# Side-Chain Swaps in an Antibody Fv Against a DUF433 Protein

An aspartate in a loop of the target, a DUF433 domain-containing protein from Halobacteriales, lay where both chains of the starting antibody Fv converged.

Target sequence: MAQRTARIVTDEAVMGGEPRIEGHRISVRQVADWVEKGDLSAKTVADRYDLDIADVYRALTYYHEHPGEMAEVRRRRAEREARARKRAAVTPEDFENASSSEIDEPE

Starting Fv: VH: EVQLQQSGAELVKPGASVKLSCTASGFTLTYRAMHWVKQRPEQGLEWIGRILPRSGSTKYDPKFQGKATITADTSSNAAYLQLSSLTSEDTAVYFCARRDYDYTYWGQGTLVTVSS VL: DIVLTQSPASLAVSLGQRATISCRASESNSDDQLNETHWYQQKPGQPPKLLIYRNSNLASGIPTRFSGSGSRTDFTLTINPVEADDVATYYCQQSKGGLYAFGGGTKLEIK

Modelled complex:
């Protein structure tokens, strides 16, 4: 019987193995960030990213049912970003990347 | 690898209908939105609408309501655009496109010519 | 309805110089159904090609001399430096509430 909703899947070659919506490069973490941190409705996320709304709710359900896995996902991502920032800090472009967020002079 | 193959050019009479196809290869259409875009000769791009193939959910630009009908057949891995009550204003190239989060694949386009 | 006004309609730029293309939306994209601006390049006889997605993200394989920026109702595509391969028509595209619209296009030529 054909499924009406996409599964939550992992693949080490896609988004570093993060849980994601089947058939998309949209992770459970991204959906959670958009809805719960970004204050977007599930309908808005579905419309914006061309998703069936059931897939948005499935991603949110997965997020809340797997807090340990999701915490590890966020920890690994933070570590990769810190390493990338450290490596970038040894090139001329590092100054520009760092200034894109919080290095501006006080005003 | 990922390809959207569109059906061949159409020469049709005013008042008729036409149904264009867009067949996906290299991926399963079921989980991906399919968009249709119109481009009249030497004119800009016009978004017609899109379908979510698994649910059949569609959205259209209001100016194409009643003109265009988008369908999909997941068993054939294809999406379709039907245009009704054709006039000379419908003479255009019609593209299908797969919209992803971070990229868009396009078909090669299908020319529809409406000629009396 | 989303109405996008692209300007200029045509632009002639010397090689190595900066080209700037503007896209203005009739409605703000700051509500809870946020618009995302995409930029496309189209050469004659070819389908469009994605350059910039979601306001400022560079699509895979696109040179860093292309960039997107902007906020609220005003968005910009910048090409710096312009190269001969950039002769094309450029379109902005926005979405709101799951509906999409294209700007009228900007033809870029080398003078």
């Amino acid at each position: 019987m054909a499924q009406r909703t996409a599964r939550i899947v992992t693949d080490e070659a896609v988004m570093g193995g993060e849980p994601r919506i089947e058939g998309h490069r949209i992770s459970v973490r991204q959906v959670a960030d958009w809805v719960e941190k970004g204050d977007l409705s599930a309908k808005t996320v579905a419309d914006r990213y061309d998703l069936d709304i059931a897939d948005v709710y499935r991603a949110l359900t997965y997020y809340h049912e797997h807090p340990g896995e999701m915490a590890e996902v966020r920890r690994r991502r933070a570590e990769r970003e810190a390493r990338a920032r450290k490596r970038a800090a040894v090139t001329p472009e590092d100054f520009e990347n760092a200034s894109s967020s919080e290095i501006d002079e006080p005003e | 690898e990922v390809q959207l193959q569109q059906s061949g050019a159409e020469l049709v009479k005013p008042g008729a209908s036409v149904k264009l196809s867009c067949t996906a290869s290299g991926f399963t259409l079921t989980y991906r939105a399919m968009h249709w875009v119109k481009q009249r000769p030497e004119q800009g791009l016009e978004w017609i609408g899109r379908i979510l193939p698994r649910s059949g959910s569609t959205k259209y630009d209001p100016k194409f309501q009643g003109k265009a009908t988008i369908t999909a057949d997941t068993s054939s891995n294809a999406a379709y655009l039907q245009l009704s009550s054709l006039t000379s204003e419908d003479t255009a190239v019609y593209f299908c496109a797969r919209r992803d989060y971070d990229y868009t694949y396009w078909g090669q386009g299908t020319l529809v010519t409406v000629s009396s | 309805d989303i109405v996008l006004t692209q300007s200029p309609a045509s632009l002639a730029v010397s090689l190595g110089q900066r080209a700037t293309i503007s896209c203005r939306a009739s409605e703000s994209n700051s509500d809870d159904q946020l618009n995302e601006t995409h930029w496309y390049q189209q050469k004659p006889g070819q389908p469009p090609k994605l350059l910039i997605y979601r306001n400022s993200n560079l699509a895979s394989g696109i040179p860093t001399r292309f960039s997107g920026s902007g906020s609220r109702t005003d968005f910009t595509l910048t090409i710096n430096p312009v190269e001969a391969d950039d002769v094309a028509t450029y379109y902005c595209q926005q979405s709101k509430g799951g509906l999409y619209a294209f700007g009228g296009g900007t033809k870029l030529e080398i003078k």

All structures were predicted, and every effect came from comparing computed assessments of the interface, with nothing measured. Numbering runs sequentially along each chain. Antibody residues are marked heavy or light, and the baseline is the best design at each point.

## 1. Heavy L52Y + light Y100D

Heavy L52, in CDR-H2, rested against target D50 and D52, while light Y100, in CDR-L3, hydrogen-bonded to D50. Swapping both was predicted to be neutral, and the baseline stayed. The new tyrosine also reached target L51, but the aspartate found no stable partner, and salt bridges to target D47 and D50 disappeared. Gains and losses may have cancelled.

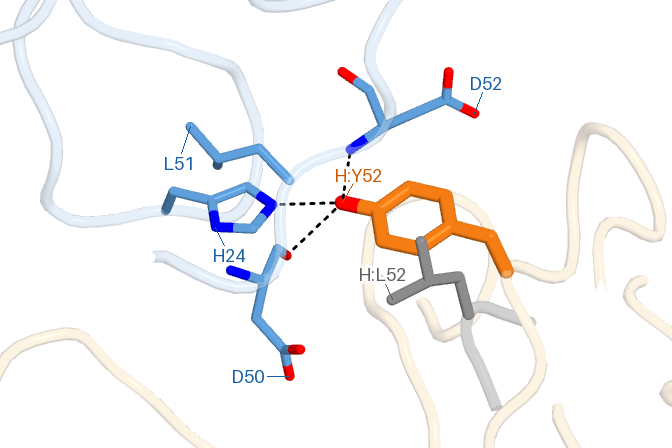
Heavy L52Y is shown with the old side chain gray, the new one orange, and target D50, L51 and D52 blue. Only one of the repeated predictions is pictured each time, with dashes for its possible hydrogen bonds; the text goes by what most predictions agree on, which may be fewer bonds.

## 2. Heavy L52K + heavy R54L

This mutant replaced the same leucine along with heavy R54, which formed salt bridges with target D52 and D55. Computed binding went down sharply. The Fv could not be placed reliably, but removing an arginine from two carboxylates was a plausible cost that the nearby lysine did not repay.

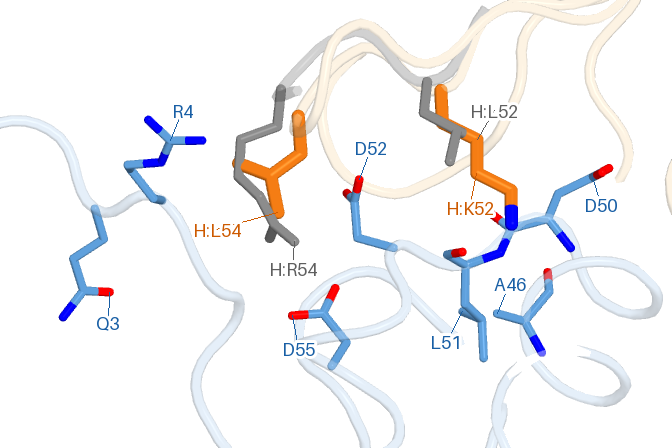
Heavy L52K + R54L is overlaid on the baseline pose near target D50, D52 and D55.

## 3. Heavy Y31R + heavy S55E

In CDR-H1, heavy Y31 lay against target A6, E22 and G23, its backbone bonded to H24. Heavy S55 hydrogen-bonded to target D52. The pair of swaps was predicted to be severely damaging, and no dependable pose emerged. Glutamate may have repelled D52, although its effect could not be separated from the arginine's.

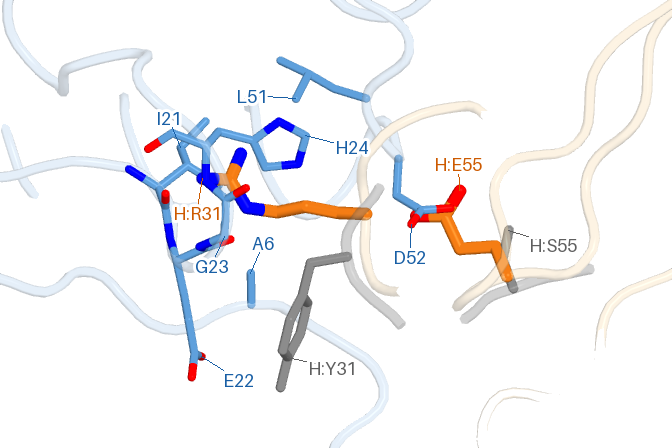
Heavy Y31R + S55E is overlaid on the baseline pose beside target E22, G23, H24 and D52.

## 4. Heavy Y101D + light G98R

Heavy Y101, in CDR-H3, nestled against target I26, W34 and Y49, whereas light G98 only grazed target D47. These swaps were predicted to weaken binding greatly, leaving the pose uncertain. A carboxylate probably suited that hydrophobic patch poorly, and arginine may also have crowded CDR-L3.

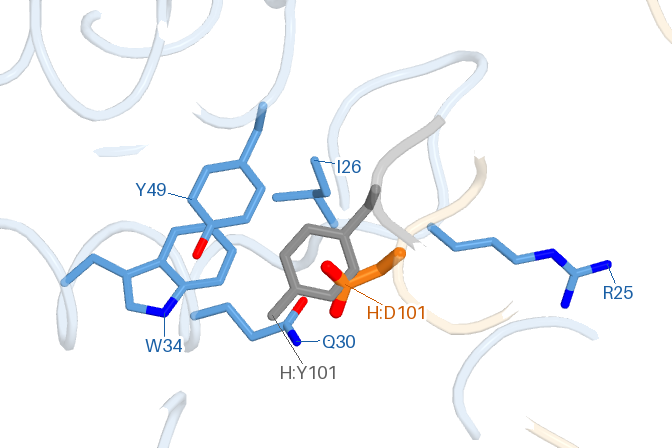
Heavy Y101D appears with target I26, W34 and Y49.

## 5. Light L34I + light Y100W

Light L34, in CDR-L1, brushed target R48, and light Y100 supplied its hydrogen bond to target D50. The mutant was predicted to be strongly deleterious, with no trustworthy structure to inspect. Tryptophan is bulkier than tyrosine and lacks its hydroxyl, so it may have fitted badly, though the isoleucine could have contributed.

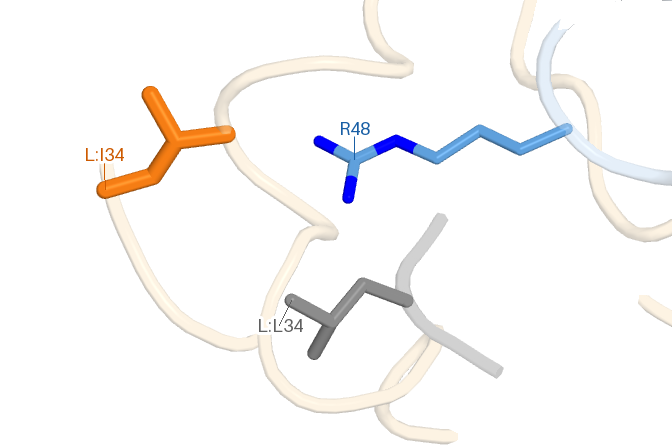
Light L34I is overlaid on the baseline pose next to target R48.

## 6. Heavy Y31S

This swap removed the ring that lay on target A6, E22 and G23. It was predicted to be tolerated, without displacing the baseline. In a shifted pose, serine kept the G23 contact and the backbone hydrogen bond to target H24. The ring thus seemed dispensable, perhaps because a main-chain bond does not require it.

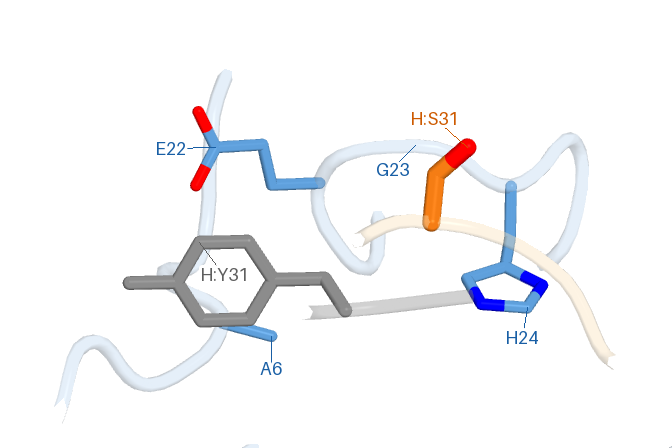
Heavy Y31S is drawn with target A6, E22, G23 and H24.

## 7. Light L34W + light G97Y

Aromatic residues replaced light L34 and G97, which made glancing contact with target R48 and D47, respectively. Computed binding held about level, and neither swap was kept. Tryptophan spread across target L40, T44 and R48, while tyrosine remained peripheral. Heavy R32 lost target G23 and heavy Y101 lost target W34, possibly offsetting the added packing.

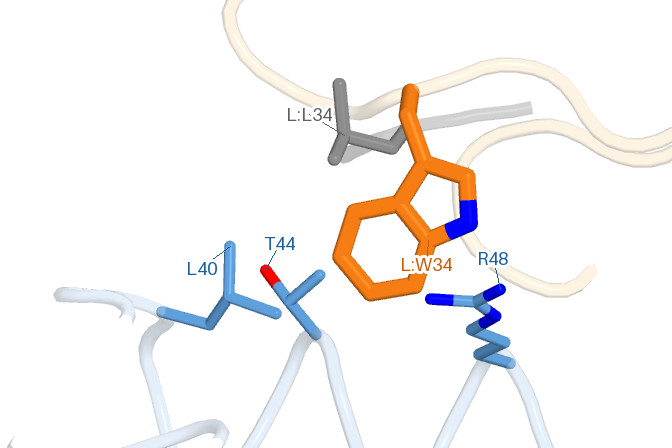
Light L34W is shown beside target L40, T44 and R48.

## 8. Light S95N

Light S95, in CDR-L3, had no consistent contact with the target. Asparagine there was predicted to strengthen binding and entered the baseline. It hydrogen-bonded to the backbone of target D47 and R48, and light Y100 gained packing against target D50. The longer amide side chain probably spanned a gap that serine could not.

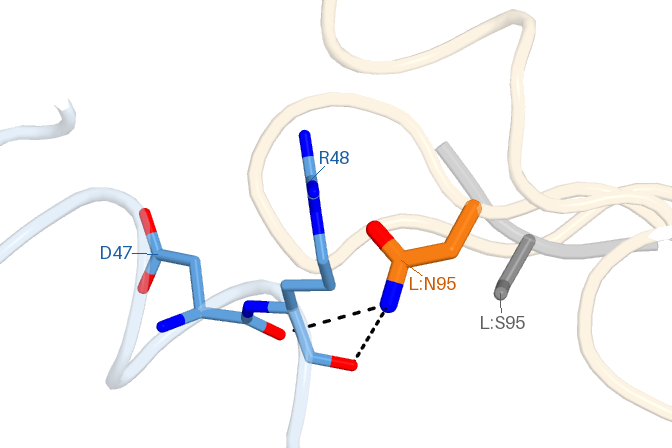
Light S95N appears alongside target D47 and R48.

## 9. Heavy S55R + heavy K59L

Heavy S55 hydrogen-bonded to target D52, and heavy K59 formed a salt bridge with target D47 while lying near the like-charged K43. With both swapped, computed binding went down. Arginine paired with D52, but leucine made no lasting contact, heavy R50 lost its bridge to target D50, and heavy L52 came off D52. One new ion pair apparently could not cover these losses.

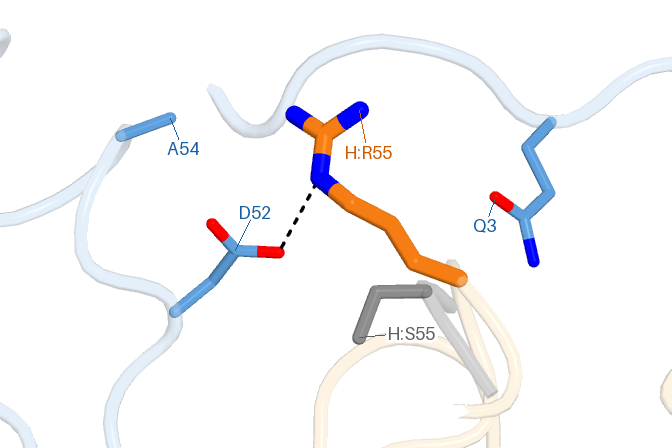
Heavy S55R is drawn with target Q3, D52 and A54.

## 10. Heavy Y101G

Glycine removed the side chain that sat against target I26, W34 and Y49. The swap was predicted to be deleterious. The pose shifted, leaving glycine only skimming target R25 and I26. Heavy R99 gained bonds to target R48 and D50, but the lost hydrophobic packing likely mattered more.

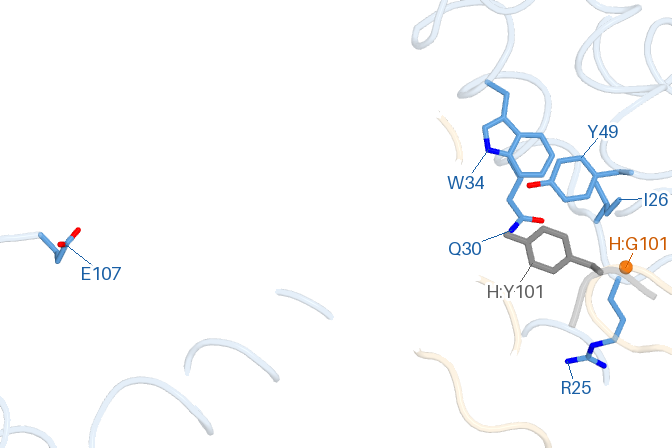
Heavy Y101G is shown among target R25, I26, W34 and Y49.

## 11. Heavy A33G + heavy L52F

Both old residues lay against target D50, and heavy L52 also touched D52. The combination was predicted to be advantageous and became the baseline. As the pose shifted, phenylalanine covered target D50, L51 and D52, while glycine scarcely reached D50. Heavy H35 gained packing on that aspartate, though heavy R50 lost its salt bridge to it. Trimming the alanine may have let the ring settle over the loop, but neither swap was tested alone.

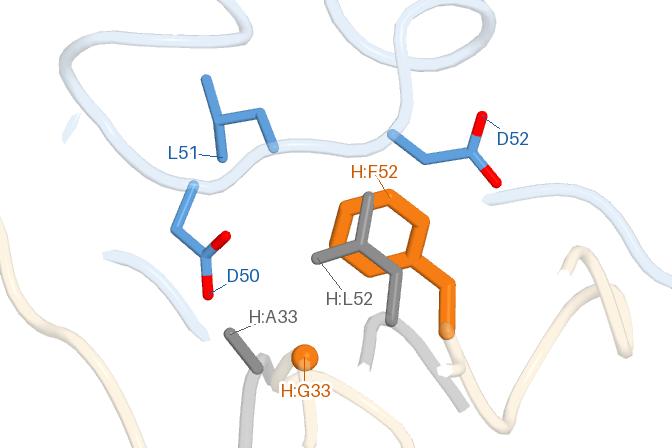
Heavy A33G + L52F appears with target D50, L51 and D52.

## 12. Light K96T + light G98A

In CDR-L3, light K96 grazed target D47, to which light G98 made a backbone hydrogen bond. The swaps were predicted to weaken binding. Both contacts survived, so they did not explain the decline. Heavy H35 lost its packing on target D50, suggesting an indirect effect.

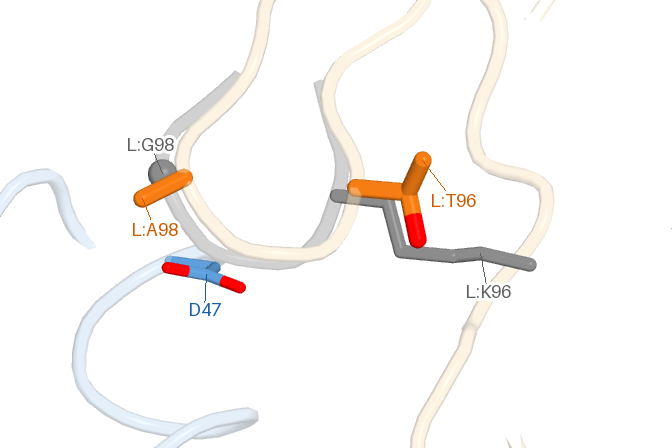
Light K96T + G98A is shown near target D47, with the baseline Fv overlaid on the new pose.

## 13. Heavy G33E + heavy Y101V

Heavy G33 sat just within reach of target D50, and heavy Y101 now rested on target Y49 and P106. Computed binding fell steeply for this mutant, and no reliable pose was found. Glutamate beside D50 could have caused both crowding and repulsion, while the valine's share remained unknown.

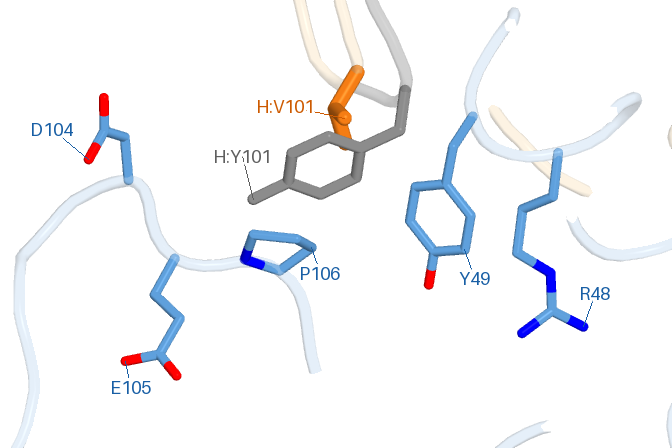
Heavy Y101V is overlaid on the baseline pose by target Y49 and P106.

## 14. Heavy Y101D

Aspartate, this time alone, replaced the tyrosine touching target Y49 and P106. It was predicted to be damaging. The new residue still met Y49 but lost P106. As with glycine, the result suggested a need for nonpolar bulk, and partly burying a charge may have added a penalty.

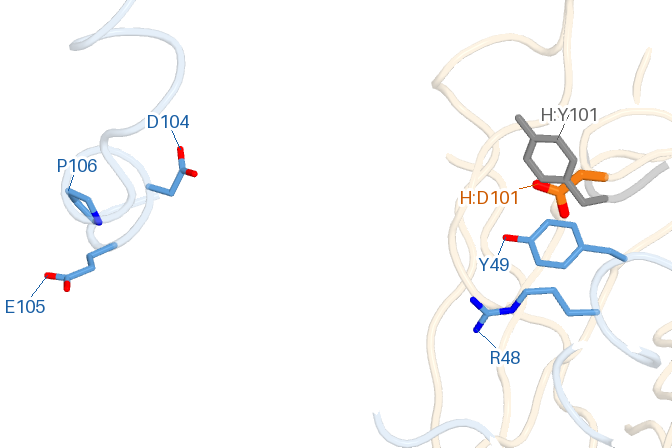
Heavy Y101D is drawn with target Y49, D104, E105 and P106.

## 15. Heavy R54V + heavy R99E

In this baseline, heavy R54 bonded to the backbone of target T5, lay on A6 and formed a salt bridge with E22. Heavy R99 lightly touched target D50. Replacing both arginines was predicted to weaken binding drastically, and the pose became unreliable. The loss of positive charge, with a new carboxylate near D50, probably conflicted with this acidic surface.

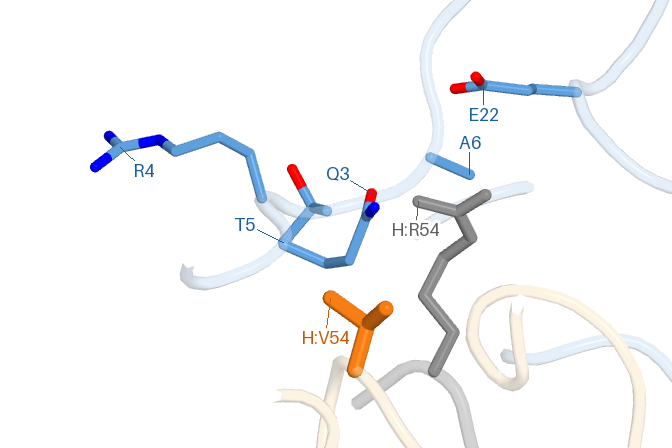
Heavy R54V is overlaid on the baseline pose near target T5, A6 and E22.

## 16. Heavy Y101I + light R54L

Heavy Y101 contacted target Y49 and P106, while light R54, in CDR-L2, pressed against the similarly charged target R48. This mutant was predicted to be beneficial, and both swaps were kept. Isoleucine retained Y49, and leucine lay against R48 without the opposing charge. Heavy R32 gained a hydrogen bond to target H24, although polar contacts with target E22, D47 and D50 were lost elsewhere. Relieving repulsion while preserving nonpolar contact was a likely reason, but the credit belonged to the pair.

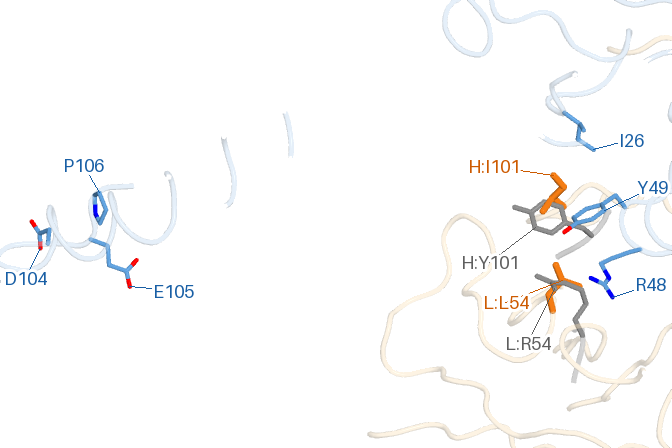
Heavy Y101I + light R54L appears with target R48, Y49 and P106.

## What the target wants from a binder

The best design carried heavy A33G + L52F + Y101I and light R54L + S95N. Its computed binding was far above that of the starting Fv, and its interface was modelled with moderate confidence.

Final Fv: VH: EVQLQQSGAELVKPGASVKLSCTASGFTLTYRGMHWVKQRPEQGLEWIGRIFPRSGSTKYDPKFQGKATITADTSSNAAYLQLSSLTSEDTAVYFCARRDIDYTYWGQGTLVTVSS VL: DIVLTQSPASLAVSLGQRATISCRASESNSDDQLNETHWYQQKPGQPPKLLIYLNSNLASGIPTRFSGSGSRTDFTLTINPVEADDVATYYCQQNKGGLYAFGGGTKLEIK

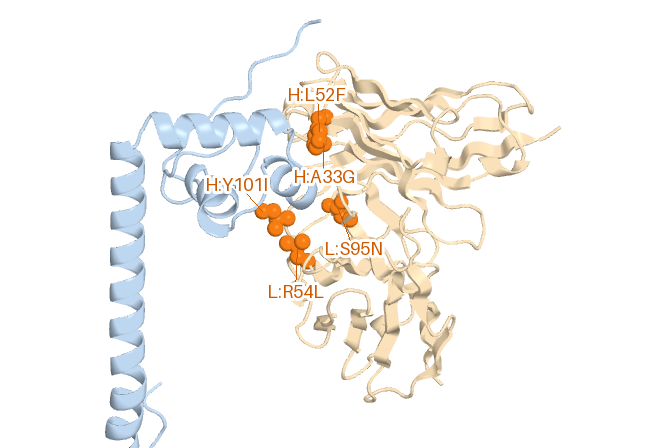
The final complex shows the target in pale blue, the Fv in pale orange, and side chains changed from the start as orange spheres.

The predictions favored a heavy chain built around the acidic stretch from target D50 to D55. Heavy H35 and S55 supplied hydrogen bonds, heavy R54 supplied salt bridges, and phenylalanine at heavy 52, paired with glycine at 33, covered the loop. Heavy Y31 and R32 held target G23 and H24, although serine served about as well at heavy 31.

Along target D47 to Y49, the predictions favored an amide at light 95 that reached the backbone, the only gain traced to a single swap. They also favored a sizeable hydrophobic residue at heavy 101 against Y49, together with leucine at light 54 against R48, whose charge was met by light E36.

They disfavored glycine or aspartate at heavy 101. On the less direct evidence of double mutants, they also argued against removing heavy R54, placing glutamate at heavy 33, 55 or 99, and enlarging light G98 or Y100.